Scientist: What is the starting design, and how does it sit?

The target, a DUF465 domain-containing protein: MAELLEENLGAEIERLVAEHRRYSQRLEELMGKPYLSAEEQMEEVRMKKLKLHAKDLISALEHRAAAVA

The starting antibody Fv: VH: QVQLQESGPGLVKPSETLSLTCTVSGYSSSSLFSLGWIRQPPGKGLEWIGSIFLGSSTYYNPSLKTRVTISVDTSKNQFSLKLSSVTAADTAVYYCARSDLRVDLERSVFILTSVIWGQGTMVTVSS VL: QSALTQPPSASGSPGQSVTISCTGTSSDIGRYDSVSWYQQHPGKAPKLMIYEVSKRPSGVPDRFSGSKSGNTASLTVSGLQAEDEADYYCSSLAGSSTWVFGGGTKLTVL

Structure prediction before any mutation:
Amino acid sequence: MAELLEENLGAEIERLVAEHRRYSQRLEELMGKPYLSAEEQMEEVRMKKLKLHAKDLISALEHRAAAVA
Amino acid sequence: QVQLQESGPGLVKPSETLSLTCTVSGYSSSSLFSLGWIRQPPGKGLEWIGSIFLGSSTYYNPSLKTRVTISVDTSKNQFSLKLSSVTAADTAVYYCARSDLRVDLERSVFILTSVIWGQGTMVTVSS
Amino acid sequence: QSALTQPPSASGSPGQSVTISCTGTSSDIGRYDSVSWYQQHPGKAPKLMIYEVSKRPSGVPDRFSGSKSGNTASLTVSGLQAEDEADYYCSSLAGSSTWVFGGGTKLTVL
């Protein structure tokens, strides 16, 4: 018997990976510009922080998903 | 050990909806996986139709996206395929599959680590 | 519209090695380390032989090996045996959540 939605780990990991992708794509766009406005410089810092936070959560949840085994 | 079994009508009329169900039994262990449909016309190659992740996100082959719905019934350990407006080109063996996944953080994607296929069911579209 | 290109056929004599190519683009094989190879005997479901470019599932003999270079993946079957005669398909991610297959290669053991 499968516990497909028990703890919701799969859904949460999927959500966080999509967020991580969004932050990474925005950072790639900003890195492709020759110059950044002050607002864009602030956005770059925020995206890096959000990406790192998402990475940490994904890693923790993926370890838990493997342990549910 | 996980086993998958396709079921549904073997004959569908043109312009109608092809409807298949995959029953998943003997489920174990991994919490990170997707459920998918793949088809193979007689004498031809494999074509990915679409997949559903836990938490209900669906992803479809762009060439079929307007005609395909994949859904899950967790209470019955089943997931289904509906393919609308079929023609003779949709005649194929239809497989369901369960793929275990891991995260590739560098590319922000899920990648396959294992897969279990159903035995396949032939669907013929004929008037 | 096959996204991945494979030769339609390949052949070898027992004991020899055969390599099957799978060519994609910088948006699929070139971007992701997600190549899988499937063996399919007539009337049977495909069987996973290689995943993540070069990894073998438990139970797959080490005479099956996979690699890639740039946009081209390769499956090598060494020590060719009669039971290796089958169709072989590659697959890869082709976007963040979409998958594509190659057109297939019929491997004949002479």
């Amino acid at each position: 018997m499968a516990e497909l939605l028990e703890e919701n780990l799969g859904a949460e990991i999927e959500r966080l990976v999509a967020e991580h992708r969004r932050y990474s794509q925005r950072l790639e766009e900003l890195m492709g510009k020759p110059y950044l406005s002050a607002e864009e410089q602030m956005e770059e810092v925020r995206m890096k922080k959000l990406k790192l936070h998402a990475k940490d959560l994904i890693s923790a949840l993926e370890h838990r998903a493997a342990a549910v085994a | 050990q996980v086993q998958l079994q396709e079921s549904g009508p073997g004959l569908v009329k043109p312009s109608e909806t092809l409807s298949l169900t995959c029953t998943v039994s003997g489920y174990s262990s991994s919490s990170l996986f997707s459920l998918g449909w793949i088809r193979q016309p007689p004498g031809k190659g494999l074509e990915w139709i679409g997949s559903i992740f836990l938490g209900s996100s669906t992803y479809y082959n762009p060439s079929l996206k307007t005609r395909v719905t994949i859904s899950v019934d967790t209470s019955k350990n089943q997931f289904s395929l509906k393919l609308s407006s079929v023609t003779a080109a949709d005649t194929a063996v239809y497989y369901c599959a369960r793929s275990d996944l891991r995260v590739d953080l560098e590319r922000s994607v899920f990648i396959l680590t294992s897969v279990i296929w159903g035995q396949g069911t032939m669907v013929t579209v004929s008037s | 519209q096959s996204a991945l290109t494979q030769p339609p056929s390949a052949s070898g004599s027992p004991g020899q090695s055969v390599t099957i190519s799978c060519t994609g683009t910088s948006s699929d094989i070139g971007r992701y380390d997600s190549v899988s190879w499937y063996q399919q005997h007539p009337g049977k479901a495909p069987k996973l032989m290689i995943y993540e470019v070069s990894k073998r599932p438990s139970g797959v003999p080490d005479r099956f090996s996979g690699s890639k270079s740039g946009n081209t993946a390769s499956l090598t079957v060494s020590g060719l045996q009669a039971e290796d005669e089958a169709d072989y398909y590659c697959s890869s991610l082709a976007g963040s959540s979409t998958w594509v297959f190659g057109g297939g290669t019929k491997l004949t053991v002479l």

Colleague: The structures here are modeled, so every effect on binding is a prediction rather than a measurement. Numbering is sequential along each chain; H: and L: mark the antibody's heavy and light chains, and unprefixed residues are the target's.

The Fv lies against the target's helices. In CDR-H3, H:Val103 packs against Val17, Ile58 and Glu62, with a backbone hydrogen bond to Glu62. H:Leu105 meets His20 and Ile58, H:Ser108 hydrogen-bonds to His20 and Arg21, and H:Phe110 covers Ile13, Glu14 and Val17. CDR-H2 surrounds Glu14 with H:Phe53, H:Ser57 and H:Tyr59, while L:Ser96 rests on Arg21.

Scientist: What happens with H:Leu32→Arg and H:Val103→Pro?

Colleague: They are predicted to destabilize the complex severely, leaving no reliable placement. Proline lacks an amide hydrogen and constrains the loop, which could disrupt the backbone bond to Glu62. Arginine also brings charge near Ile13, which the leucine only grazed, so either could be responsible.

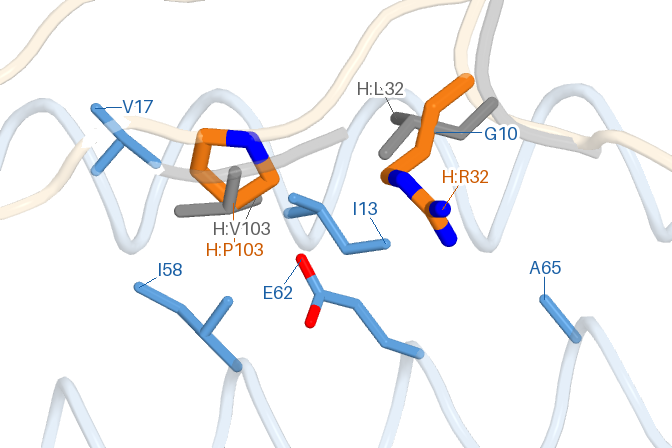
H:Val103→Pro and H:Leu32→Arg near Ile13, Val17, Ile58 and Glu62, with old side chains gray, new ones orange and target residues blue. Only one of the repeated predictions is pictured each time, with dashes for its possible hydrogen bonds; the discussion ignores those that don't recur across predictions.

Scientist: And L:Asp28→Asn with L:Ser96→Val?

Colleague: This pair is predicted to strengthen binding and becomes the template. Valine lies against Arg21 as serine did, perhaps suiting the arginine's hydrocarbon stem better. Neither residue at L:28 holds a steady contact, though removing its charge could matter indirectly.

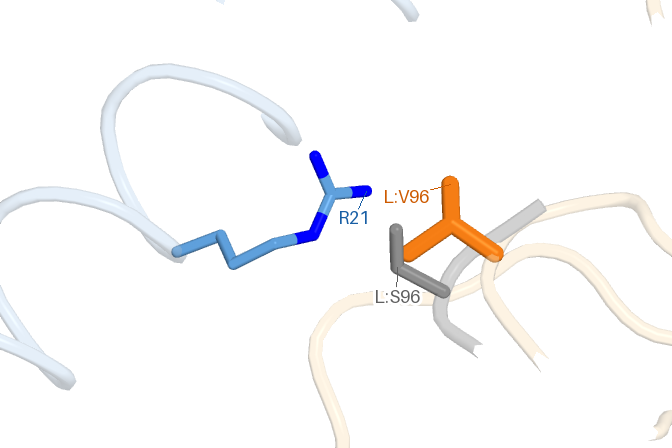
L:Ser96→Val beside Arg21.

Scientist: How about H:Arg102→Lys with H:Ser108→Asp?

Colleague: That design is expected to reduce affinity, so the template stays. Lysine, like arginine, only brushes Glu62. Aspartate keeps serine's hydrogen bonds and adds packing on His20, so the contacts don't explain the loss. Partly burying a charge may carry a cost.

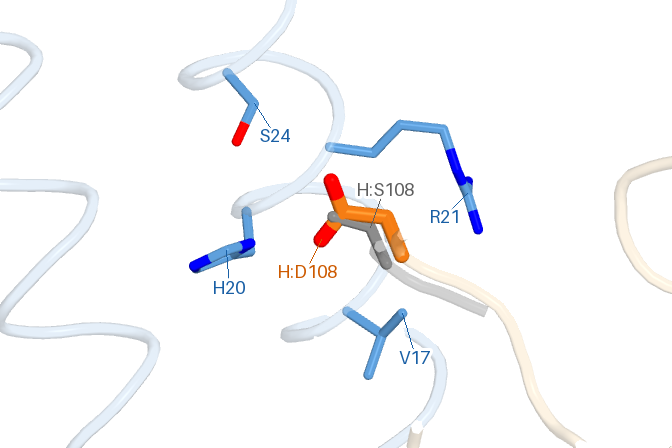
H:Ser108→Asp with His20, Arg21 and Ser24.

Scientist: What do H:Phe110→Tyr and L:Val96→Gln do?

Colleague: They are predicted to be very harmful, and the Fv finds no dependable position. Tyrosine's hydroxyl may fit poorly where phenylalanine covered Ile13 and Val17, but the polar glutamine replacing valine at Arg21 could also contribute.

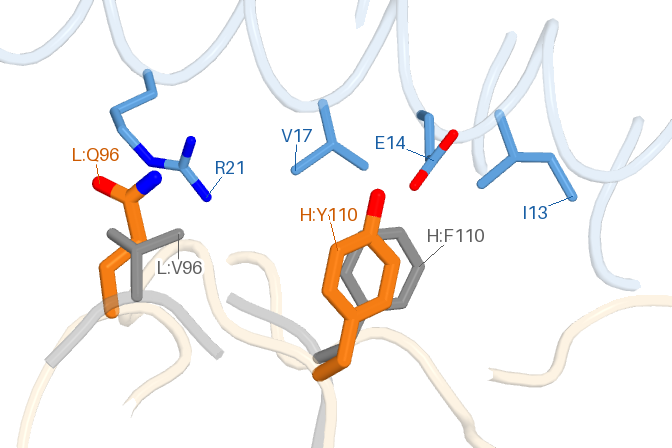
H:Phe110→Tyr and L:Val96→Gln with Ile13, Glu14, Val17 and Arg21.

Scientist: And H:Ser57→Ala with H:Phe110→Arg?

Colleague: These are predicted to destabilize the complex greatly, leaving its arrangement uncertain. Alanine cannot make serine's hydrogen bond to Glu14. Arginine might seem a partner for that glutamate, but it puts charge on the hydrophobic patch the ring occupied.

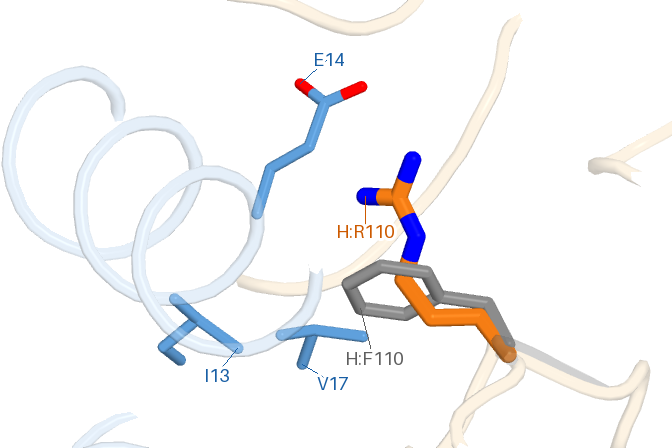
H:Phe110→Arg, laid onto the template's pose, near Ile13, Glu14 and Val17.

Scientist: What about H:Leu54→Phe, H:Ser99→Gly and H:Arg102→Lys?

Colleague: The combination is expected to enhance affinity, and all three carry forward. Leucine had no steady contact, whereas phenylalanine lies across Gly10, Ala11 and Glu14. Glycine and alanine leave a shallow helix surface that plausibly suits a flat ring. H:Leu32 also gains packing on Ile13 and Ala65. H:99 stays off the target and H:102 still skims Glu62, though either could influence the loop.

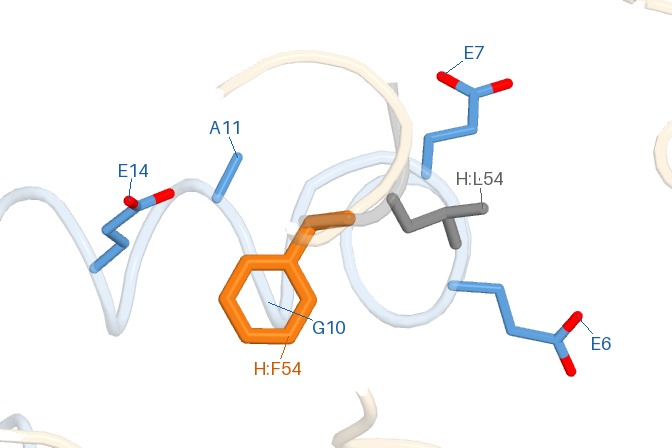
H:Leu54→Phe with Gly10, Ala11 and Glu14.

Scientist: How do H:Phe54→Thr and H:Ser108→Gly fare?

Colleague: They are predicted to weaken binding. Threonine hardly reaches Gly10 and Ala11 and loses Glu14. Glycine keeps the backbone bond to Arg21 but gives up packing there and the hydrogen bond to His20. Both losses probably matter.

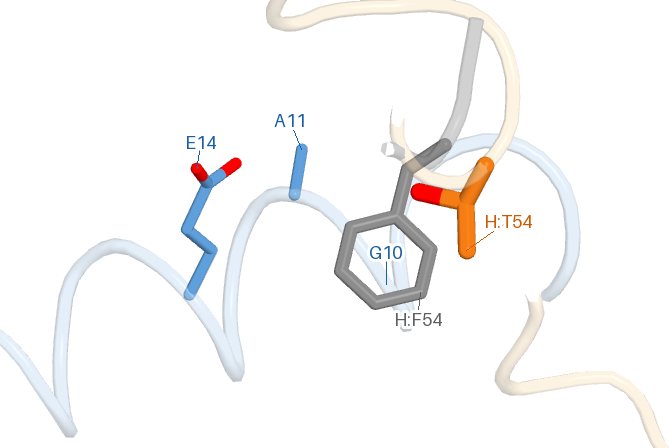
H:Phe54→Thr with Gly10, Ala11 and Glu14.

Scientist: And H:Ser29→Ile with H:Phe110→Gln?

Colleague: A large loss: they are predicted to be very harmful. H:29 stays marginal, near Ala66. Glutamine only grazes Ile13 and Glu14, where the ring packed, and H:Phe54 loses Ala11 and Glu14. That suggests H:Phe110 also helps seat CDR-H2.

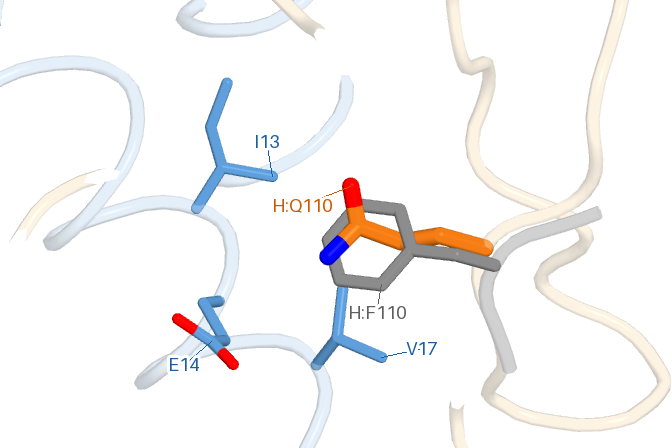
H:Phe110→Gln with Ile13, Glu14 and Val17.

Scientist: What comes of H:Tyr59→Lys, H:Leu105→Val and H:Ser108→Trp?

Colleague: They are predicted to weaken binding sharply. Lysine loses tyrosine's hydrogen bond to Glu14 and forms no steady salt bridge. Valine keeps Lys55 but loses His20 and Ile58. Tryptophan spreads over Val17, His20, Arg21, Lys51 and Ala54 without serine's hydrogen bonds. The Fv shifts, and H:Phe54 leaves Ala11 and Glu14, so the new packing apparently fails to compensate.

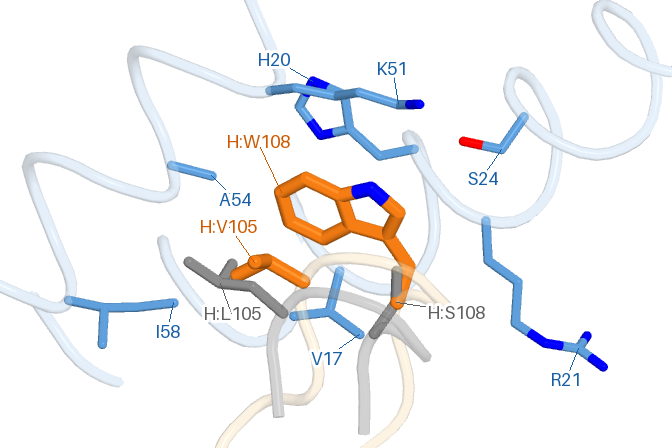
H:Ser108→Trp and H:Leu105→Val with Val17, His20, Arg21, Lys51, Ala54 and Ile58.

Scientist: And H:Phe54→Leu with H:Lys102→Arg?

Colleague: Reverting those two is expected to reduce affinity. Leucine retains Gly10 but loses Ala11 and Glu14, while arginine remains at the fringe of Glu62. The missing ring is the likelier cause, and H:Gly99 alone seems insufficient to preserve the earlier gain.

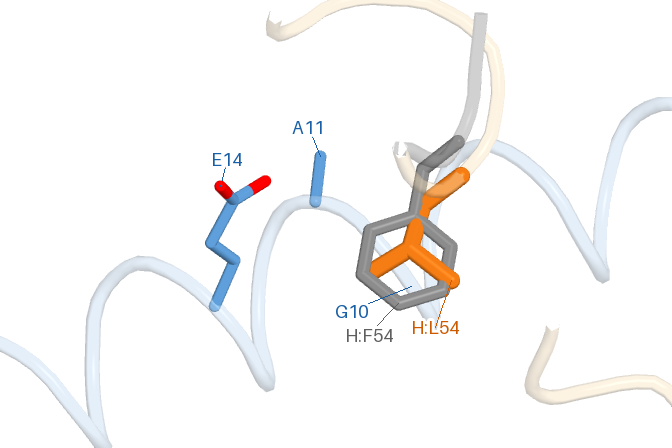
H:Phe54→Leu with Gly10, Ala11 and Glu14.

Scientist: What if H:Phe54→Leu comes with H:Ser108→Glu?

Colleague: That is predicted to be harmful. Glutamate keeps the bonds to His20 and Arg21 and adds one to Ser24. However, leucine merely brushes Ala11, and H:Leu32 loses Ile13 and Ala65. The extra hydrogen bond does not rescue the design.

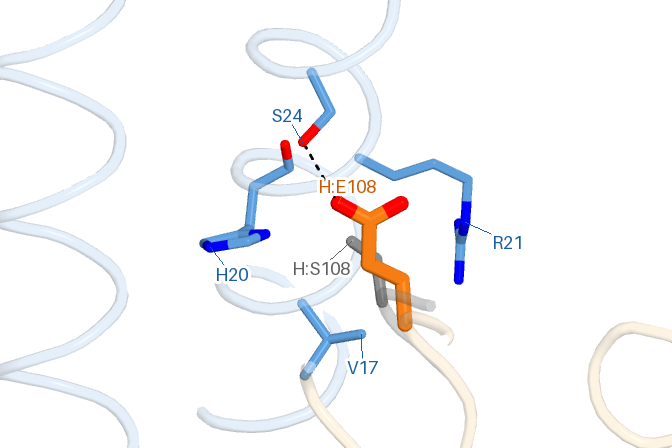
H:Ser108→Glu with His20, Arg21 and Ser24.

Scientist: How about H:Ser28→Asp, H:Ser31→His and H:Ser57→His?

Colleague: These are predicted to destabilize the complex. Aspartate loses a faint touch on Ala69. H:His31 trades a hydrogen bond to the Ala65 backbone for packing on Glu6 and Ala65, while H:His57 still bonds to Glu14 and now packs there too. The pose moves, perhaps to accommodate the bulkier rings.

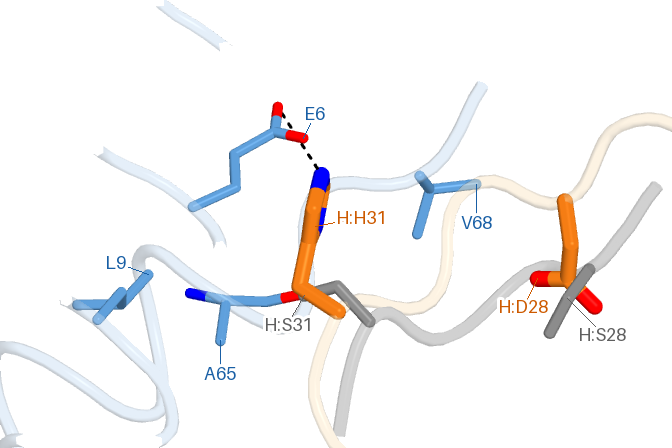
H:Ser31→His and H:Ser28→Asp near Glu6, Leu9, Ala65 and Val68.

Scientist: And H:Leu105→Val with H:Ser108→Asn?

Colleague: The pair is expected to reduce affinity greatly. Asparagine keeps serine's bonds and adds one to the Arg21 backbone, and H:Glu106 gains a salt bridge with Lys55. Yet valine again misses Ile58, suggesting that leucine's reach matters more than those polar gains.

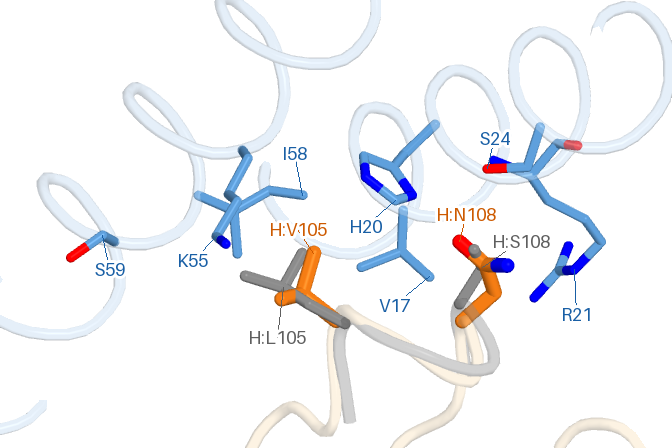
H:Ser108→Asn and H:Leu105→Val with His20, Arg21, Lys55 and Ile58.

Scientist: What do H:Ser30→Leu and H:Leu35→Trp do?

Colleague: They are predicted to be helpful and give the new template. Serine just grazed Ala69, and neither new side chain steadily touches the target. The pose shifts: H:Ser31 gains Glu7, H:Leu32 leaves Ile13 and Ala65, and H:Phe54 leaves Ala11. Those contacts don't explain the gain; the larger residues may reshape or brace CDR-H1.

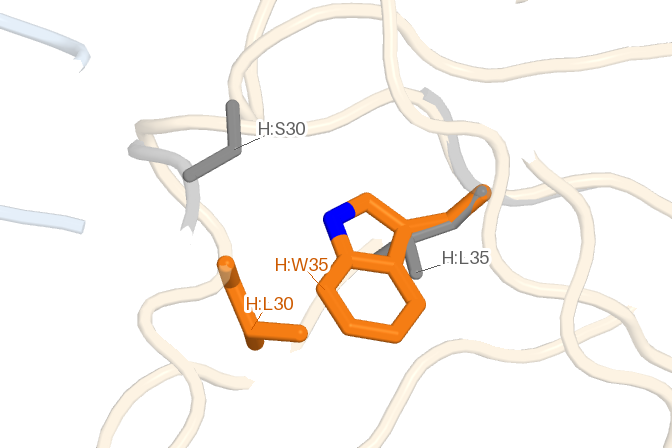
H:Ser30→Leu and H:Leu35→Trp, with the old binder laid onto the new pose and no target residue close enough to draw.

Scientist: And H:Phe54→Tyr with H:Val103→Lys?

Colleague: They are predicted to destabilize the complex badly, with no trustworthy pose emerging. Lysine puts a long, charged chain where valine nestled against Val17 and Ile58, which may outweigh any attraction to Glu62. Tyrosine adds a hydroxyl to the ring over Gly10 and Glu14, but its effect can't be separated.

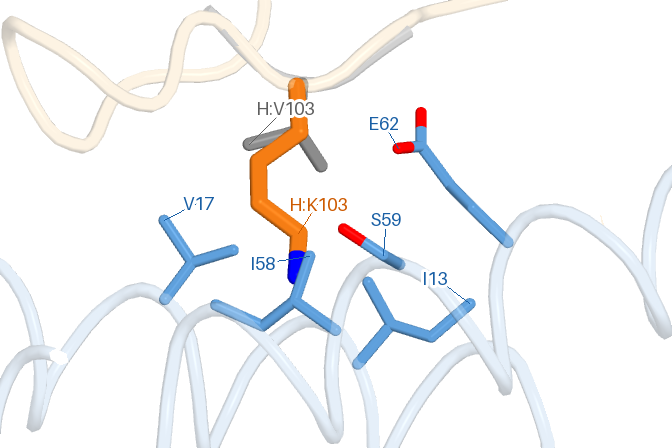
H:Val103→Lys, laid onto the template's pose, near Val17, Ile58 and Glu62.

Scientist: What about H:Phe33→Leu with H:Phe54→Gly?

Colleague: This design is predicted to weaken binding. H:33 loses its slight touch on Ala69, and glycine gives up Gly10 and Glu14, probably the greater cost. The Fv shifts, with H:Leu32 regaining Ile13 and H:Ser31 leaving Glu7.

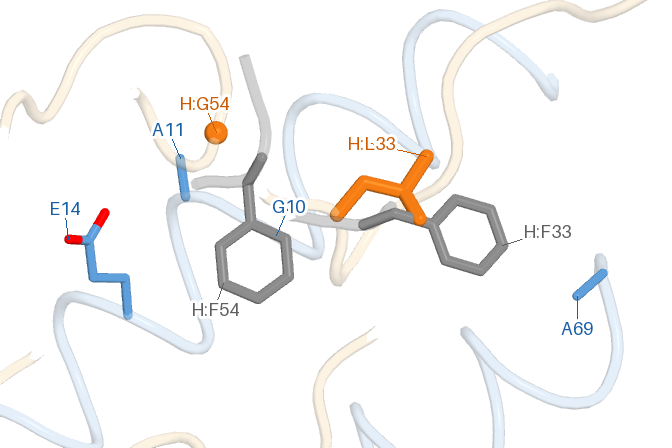
H:Phe54→Gly and H:Phe33→Leu with Gly10, Ala11, Glu14 and Ala69.

Scientist: Which design is best overall?

Colleague: The one carrying H:Ser30→Leu, H:Leu35→Trp, H:Leu54→Phe, H:Ser99→Gly, H:Arg102→Lys, L:Asp28→Asn and L:Ser96→Val. It is predicted to strengthen binding greatly over the start, with a confidently modeled interface.

Its sequence: VH: QVQLQESGPGLVKPSETLSLTCTVSGYSSLSLFSWGWIRQPPGKGLEWIGSIFFGSSTYYNPSLKTRVTISVDTSKNQFSLKLSSVTAADTAVYYCARGDLKVDLERSVFILTSVIWGQGTMVTVSS VL: QSALTQPPSASGSPGQSVTISCTGTSSNIGRYDSVSWYQQHPGKAPKLMIYEVSKRPSGVPDRFSGSKSGNTASLTVSGLQAEDEADYYCSSLAGVSTWVFGGGTKLTVL

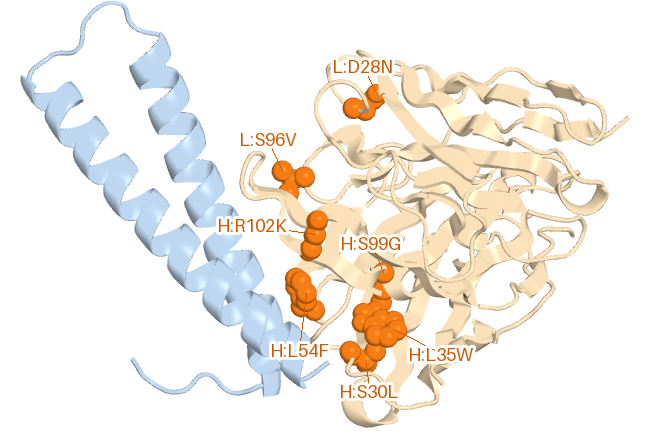
The whole final complex, with the target pale blue, the binder pale orange and side chains that differ from the start as orange spheres.

Scientist: So what does this target want from a binder?

Colleague: The predictions favor hydrophobic cover for Ile13, Val17 and Ile58: phenylalanine at H:110, compact valine at H:103 with its backbone bond to Glu62, and leucine's length at H:105. They favor a flat ring at H:54 over Gly10, with H:Phe53 packing on Glu14 and hydrogen-bond donors at H:57 and H:59 bonding to it. Around His20 and Arg21, they favor small, neutral serine at H:108 and valine at L:96.

Since the mutations come in groups, individual roles remain inferences. Still, the predictions argue against polar or charged replacements at H:110, proline or lysine at H:103, shortening H:105, removing the ring at H:54, and enlarging H:108 just to add contacts.